# Side-chain replacements in a nanobody against a DUF985 protein

The target was a DUF985 domain-containing protein from Pezizales: MSPPPPAPSPAPADPHGVSSLIASLSLAPHPEGGYFRRLHQHASLKLPSIPSPSASSPPTNVPASSSIHYLLTPSSPIGHFHSNQHLTYHFLHRGGGRYVLIHPDTGKVETFLVGHGEGRRLMWVVEGGVWKASCLEGEELLLISEVVVPSWTPEQHRFLDEEGLRGIVKDKVVRESLQGYLKKE

The starting nanobody, numbered sequentially along its chain, was: QVQLVESGGGLVQAGDSLRLSCAASGLTSRAFSMGWFRQAPGREREFVASIFWSRLTFYGTDSVKGRFAISRDNAKNTMYLQMNSLKPEDTAVYYCAAVVETPDGLLGSYWGQGTQVTVSS

However plausible they seem, the structures and binding effects described here were computed, not measured.

1. The first candidate combined A98T, E101L and G108L in CDR3, and was expected to be a much weaker binder than the starting design. The binder's Glu101 had formed a salt bridge with target Arg98 and rested against target Thr111, while its Ala98 and Gly108 had grazed target Val173 and Val174, respectively. The candidate could not be placed reliably on the target, so the responsible replacement remained unknown.

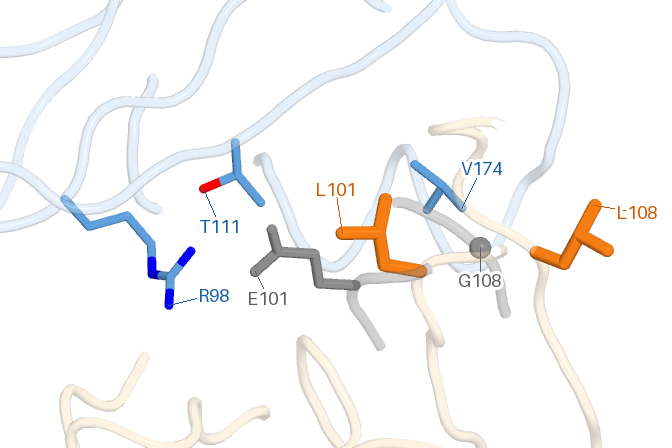
E101L and G108L are shown with target Arg98, Thr111 and Val174, with old side chains in gray, new ones in orange and target residues in blue. Here and below, any dashes link polar atoms that lie close in one sampled model; the text counts only contacts that most of the models share.

2. Together, F32D and S33K in CDR1 and L106Y in CDR3 were predicted to be severely damaging. The binder's Phe32 had nestled against target Arg98, Val100, Leu178 and Tyr181, whereas aspartate only brushed Arg98. The new Lys33 formed a salt bridge with target Glu176, and Tyr106 added contact with target Val109, but the binder's Phe52, Phe58 and Val99 all lost some packing. Trading an aromatic ring for a charge on a largely nonpolar patch was plausibly costly, though this candidate could not isolate the effect.

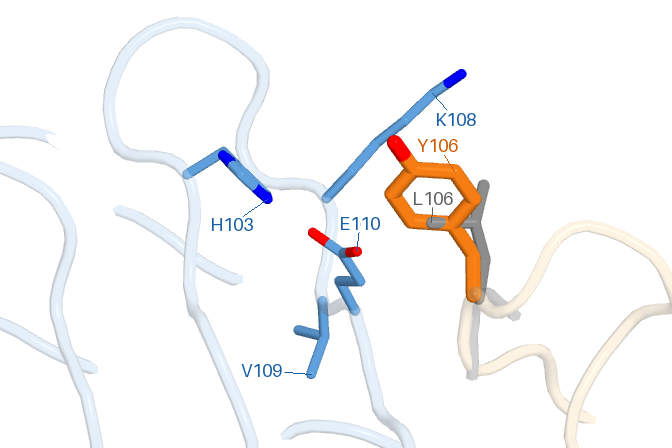
L106Y is shown with target His103, Lys108, Val109 and Glu110.

3. On its own, L106Y was predicted to be tolerated, with essentially no change from the running best, which remained the starting design. Tyrosine lay against target Lys108 and Glu110 just as leucine had. These long, charged side chains probably offered an open surface that accepted either residue, which pointed to the CDR1 replacements as the trouble in candidate 2.

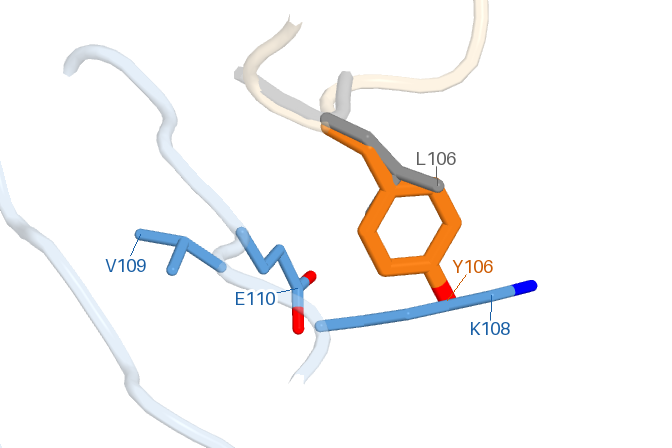
L106Y is shown beside target Lys108, Val109 and Glu110.

4. With E101D in CDR3, the nanobody was expected to be a weaker binder. Aspartate kept the salt bridge to target Arg98 but, being one methylene shorter than glutamate, lost the packing against target Thr111. This suggested that reach mattered here, and that keeping the charge was not enough.

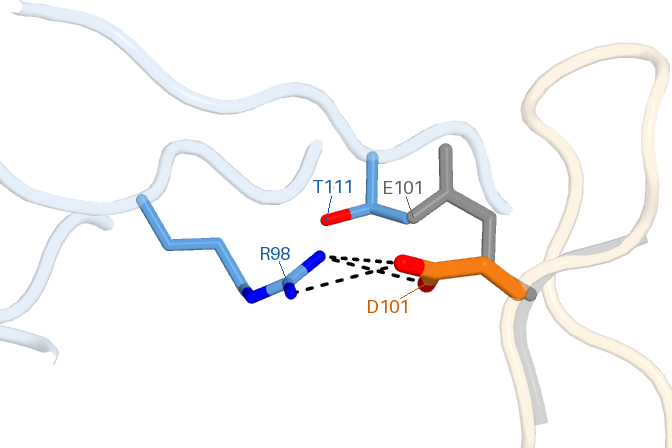
E101D is shown with target Arg98 and Thr111.

5. The combination of F32H in CDR1, S54L in CDR2 and V99M in CDR3 was predicted to be highly damaging. No dependable model of the complex emerged. Histidine brought polarity to the patch around target Val100 and Leu178, and methionine lengthened a side chain already seated against target Val173 and Val174. Either could have interfered, while the binder's Ser54 had only skimmed target Leu136. The individual effects could not be separated.

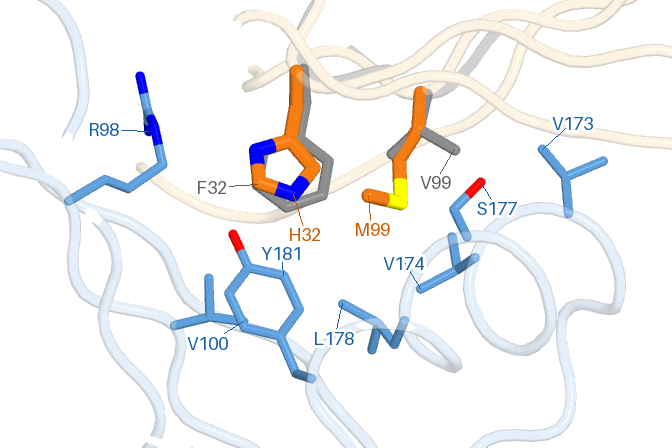
F32H and V99M are shown among target Arg98, Val100, Val173, Val174, Ser177, Leu178 and Tyr181.

6. S33K alone, in CDR1, gave a candidate expected to be a far weaker binder. Serine had only lightly touched target Ser177; lysine pressed against it and formed a salt bridge with target Glu176. However, the binder's Phe32 shifted from target Leu178 toward Ser177, and its Phe37 lost target Lys172. The long side chain probably disturbed the seating of this target helix, at a cost the new ion pair could not repay.

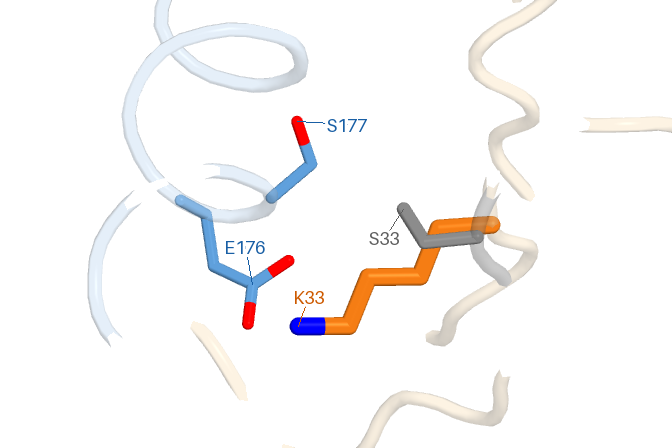
S33K is shown with target Glu176 and Ser177.

7. R30K in CDR1, joined by L106Y and S109A in CDR3, was predicted to be damaging. Lys30 kept arginine's salt bridge to target Glu137 but lost the packing there, and lay near the like charge of target Arg120 as well as Arg98. Ala109 still met target Val173 but lacked the hydroxyl for serine's hydrogen bond to target Asp171. Since L106Y had been neutral alone, one or both of these losses probably mattered.

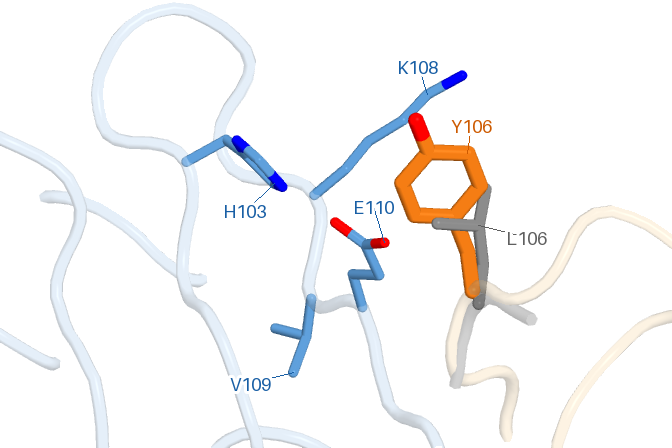
L106Y is shown near target His103, Lys108, Val109 and Glu110.

8. A much weaker binder was expected from F58L in CDR2 with G105S and L107P in CDR3. The binder's Gly105 and Leu107 had made backbone hydrogen bonds to Thr111 and Val109, respectively, along a target strand. Both bonds disappeared, and Pro107, which has no backbone NH to donate, held no lasting contact. The loop appeared to slip, with the binder's Leu106 now bonding to Val109. Leu58 also lost target Ile78, so the strand pairing was a likely but unproven cause.

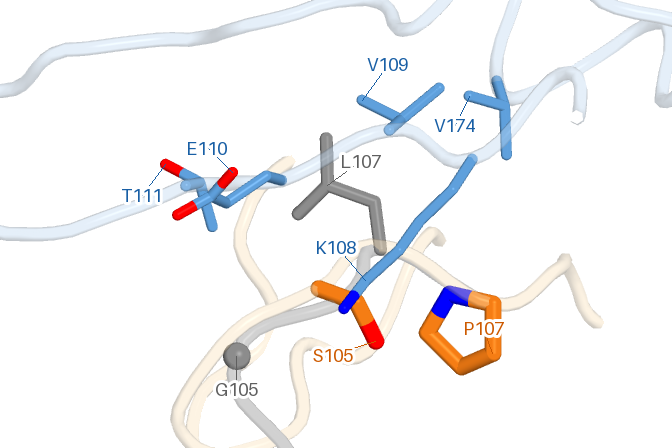
G105S and L107P are shown with target Lys108, Val109, Glu110, Thr111 and Val174.

9. The single CDR3 replacement L107D was predicted to be damaging. Leucine had tucked against target Val109, Thr111 and Val174, linking the strand to the helix, whereas aspartate made no persistent contact. The binder's Leu106 again took over the backbone bond to Val109, and its Gly105 lost the bond to Thr111. Burying a carboxylate is costly, which probably explained the loop's rearrangement.

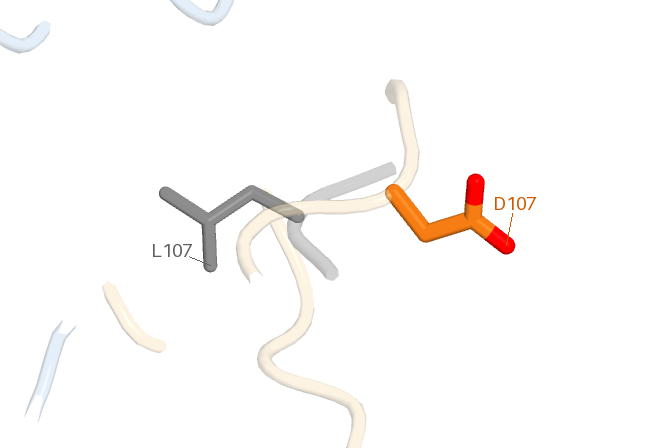
L107D is shown with the old binder laid onto the new pose, and no target residue close enough to draw.

10. F58M in CDR2, with L107F and S109D in CDR3, was predicted to be very damaging. The binding arrangement was too uncertain to give new contacts. Phenylalanine may have crowded the space that the binder's Leu107 had filled, and Asp109 risked repelling target Asp171, serine's former hydrogen-bond partner. Met58 meanwhile removed the ring that had met target Ile78 and Gly180. None of these effects was isolated.

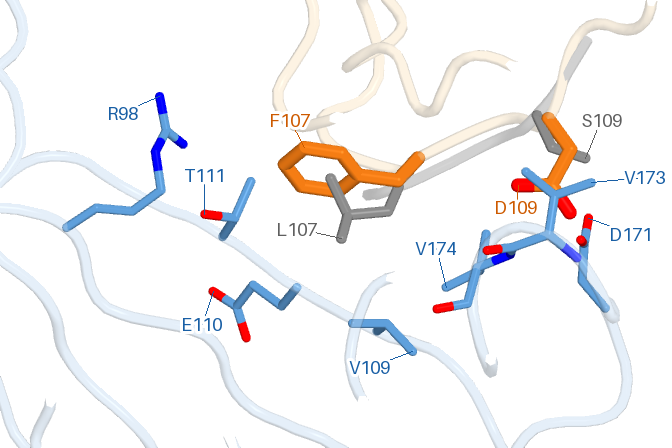
L107F and S109D are laid onto the earlier design's pose, near target Val109, Thr111, Asp171, Val173 and Val174.

11. Carrying A97K, A98L and L107V in CDR3, the next candidate was expected to be a far weaker binder. It could not be positioned with any certainty. The binder's Ala97 had sat against target Val173, with Ala98 at the edge of that contact, so larger side chains may have lacked room. Valine might also have fallen short of target Val174, which the binder's Leu107 had reached.

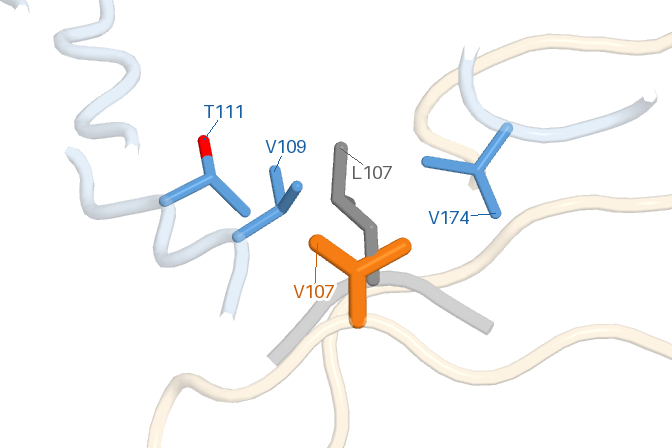
L107V is shown with target Val109, Thr111 and Val174.

12. Heavy damage was predicted for A97W, G105K and S109Y, all in CDR3. Each put a large side chain where a small residue had met the target: Ala97 at Val173, Gly105 at Thr111, and Ser109 at Asp171 and Val173. Crowding around target Val173 was a reasonable inference, but no trustworthy complex was obtained to check it.

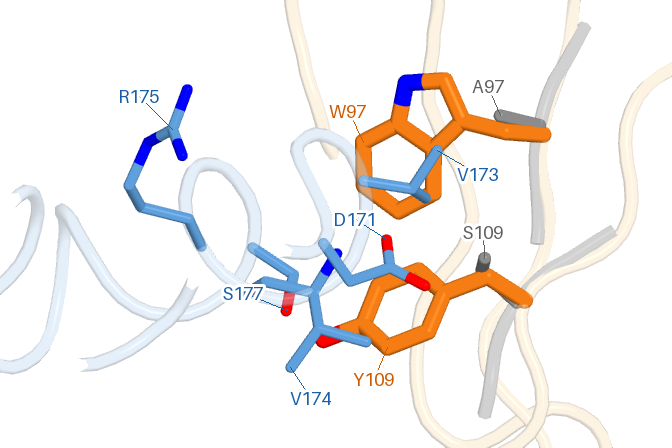
S109Y and A97W are laid onto the earlier design's pose, near target Asp171, Val173, Val174, Arg175 and Ser177.

13. F32S, in CDR1, left the nanobody an expected weaker binder than the running best. Serine sustained none of the ring's contacts with target Arg98, Val100, Leu178 and Tyr181. This lone replacement supported the suspicion from candidates 2 and 5 that the patch favored a large, nonpolar side chain.

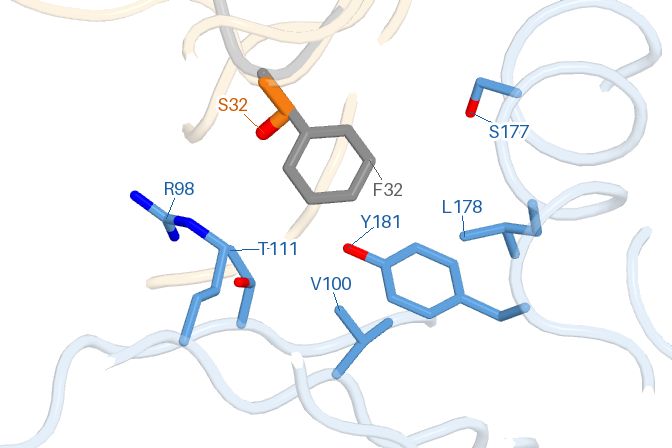
F32S is shown with target Arg98, Val100, Thr111, Ser177, Leu178 and Tyr181.

14. S54P and L56M in CDR2, plus L106P in CDR3, were predicted to be damaging. Pro54 still grazed target Leu136, and Met56 kept leucine's contact with target Ile78. Pro106 retained target Lys108 but lost Glu110, and the binder's neighboring Gly105 lost its backbone bond to target Thr111. Proline may have distorted the strand pairing, although the binder's Phe52 and Phe58 also shifted their contacts.

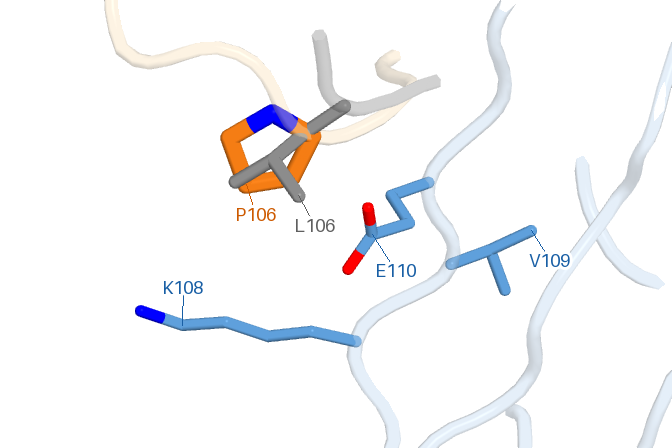
L106P is shown with target Lys108, Val109 and Glu110.

15. When F58D in CDR2 accompanied E101D and G105R in CDR3, the result was expected to be a much weaker binder. Arg105 kept the backbone bond to target Thr111 and gained a salt bridge with target Glu110, but approached the like charge of target Arg121. Asp101 again lost its Thr111 packing. Asp58 gave up the ring's packing and sat loosely near target Glu176, where repulsion may have added to the cost already seen for E101D.

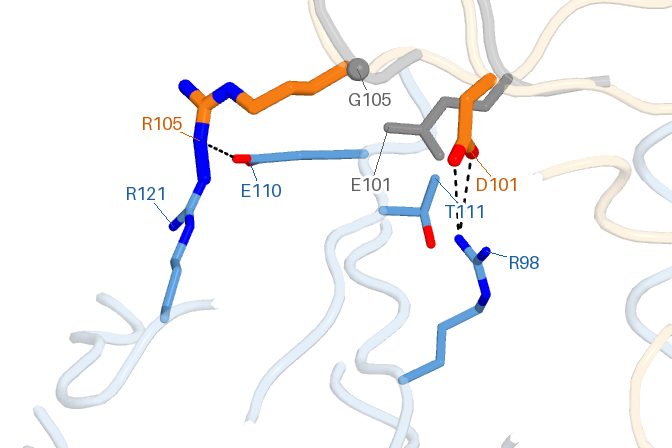
G105R and E101D are shown with target Arg98, Glu110, Thr111 and Arg121.

16. F58R, in CDR2, was predicted to be advantageous, and this candidate became the running best. Phenylalanine had lain against target Ile78 and Gly180; arginine instead formed a salt bridge with target Glu176 and rested on target Gln179. The binder's Phe32 and Val99 gained contact with target Ser177, though its Phe52 lost target Tyr181. Unlike Lys33, Arg58 reached Glu176 while the binder's Phe32 and Phe37 kept their packing, which probably let the ion pair pay off.

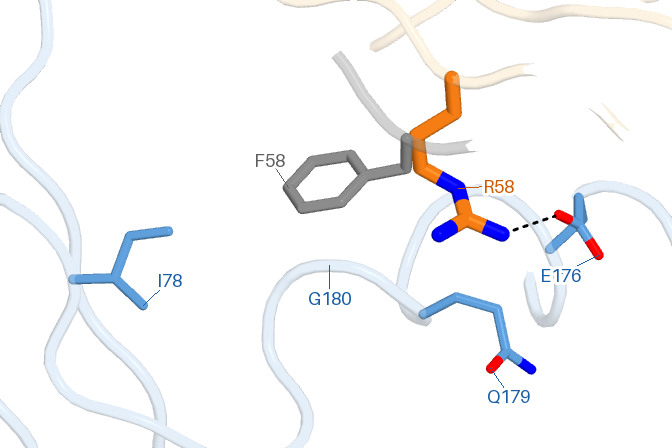
F58R is shown with target Ile78, Glu176, Gln179 and Gly180.

17. Adding S54L and L56R in CDR2 and E101I in CDR3 gave an expected stronger binder, which became the running best with F58R retained. Binder positions 54 and 56 had held no stable contact in candidate 16. Now Leu54 lay against target Glu137 and Gly138, and Arg56 brushed target Leu136 and Tyr181. Ile101 gave up the salt bridge to target Arg98 but kept the Thr111 packing that aspartate had lost. Leu54's added packing was a plausible source of the gain, though no replacement could be credited alone.

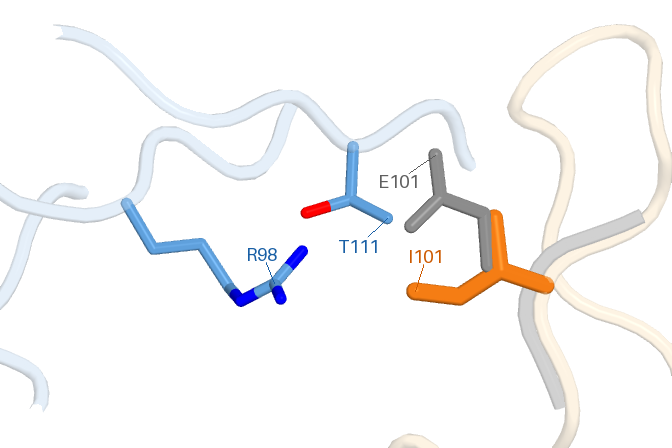
E101I is shown with target Arg98 and Thr111.

18. A98P, in CDR3, was predicted to be severely damaging relative to the running best. The binder's Ala98 had made only glancing contact with target Val173, and the candidate had no reliable placement, so contacts did not explain the result. Proline may have disrupted the backbone at the base of CDR3, between the interface residues Ala97 and Val99.

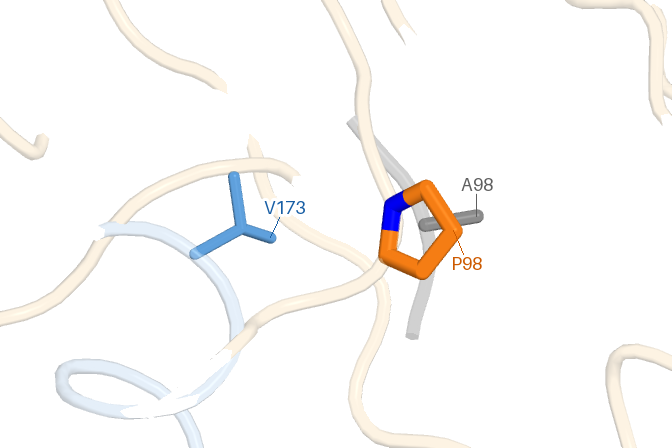
A98P is laid onto the earlier design's pose, beside target Val173.

Candidate 17 was the best design overall. It carried S54L, L56R, F58R and E101I, had a confidently modelled interface, and was expected to be a stronger binder than the start.

Its sequence was: QVQLVESGGGLVQAGDSLRLSCAASGLTSRAFSMGWFRQAPGREREFVASIFWLRRTRYGTDSVKGRFAISRDNAKNTMYLQMNSLKPEDTAVYYCAAVVITPDGLLGSYWGQGTQVTVSS

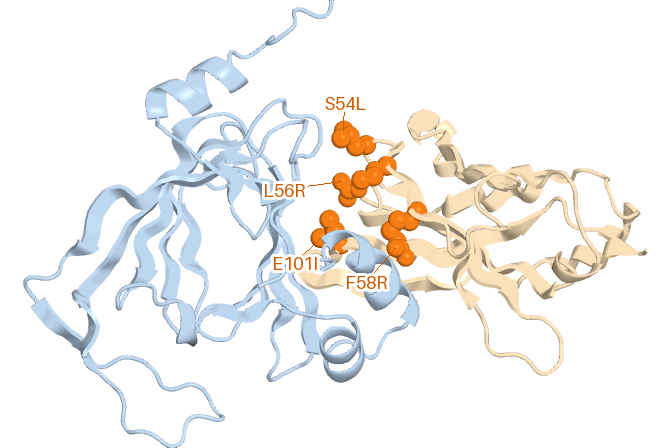
The final complex is shown with the target in pale blue, the binder in pale orange and the side chains that differ from the start as orange spheres.

Against this target, the predictions favored a binder that covered the helix from Lys172 to Tyr181 while pairing with the strand at Val109 and Thr111. Binder Phe32 and Leu107 were the best-supported anchors, and both positions called for substantial nonpolar side chains. The binder's Ala97, Val99, Ser109 and framework Phe37 and Trp111 surrounded target Val173, with Ser109 also bonding to target Asp171, although none was tested alone.

Around that core, the predictions favored arginine at binder position 58, facing target Glu176. The best design also had leucine at 54, against the target's Glu137 loop, and isoleucine at 101, where reaching target Thr111 appeared more important than charge. Position 106 accepted leucine or tyrosine.

The predictions argued against small or polar residues at binder position 32, lysine at 33, aspartate at 101 or 107, and proline at 98. On evidence from combined replacements only, they also discouraged proline at 106 or 107 and bulk at 97 or 109. A new salt bridge appeared worthwhile only when the main packing and backbone pairing survived.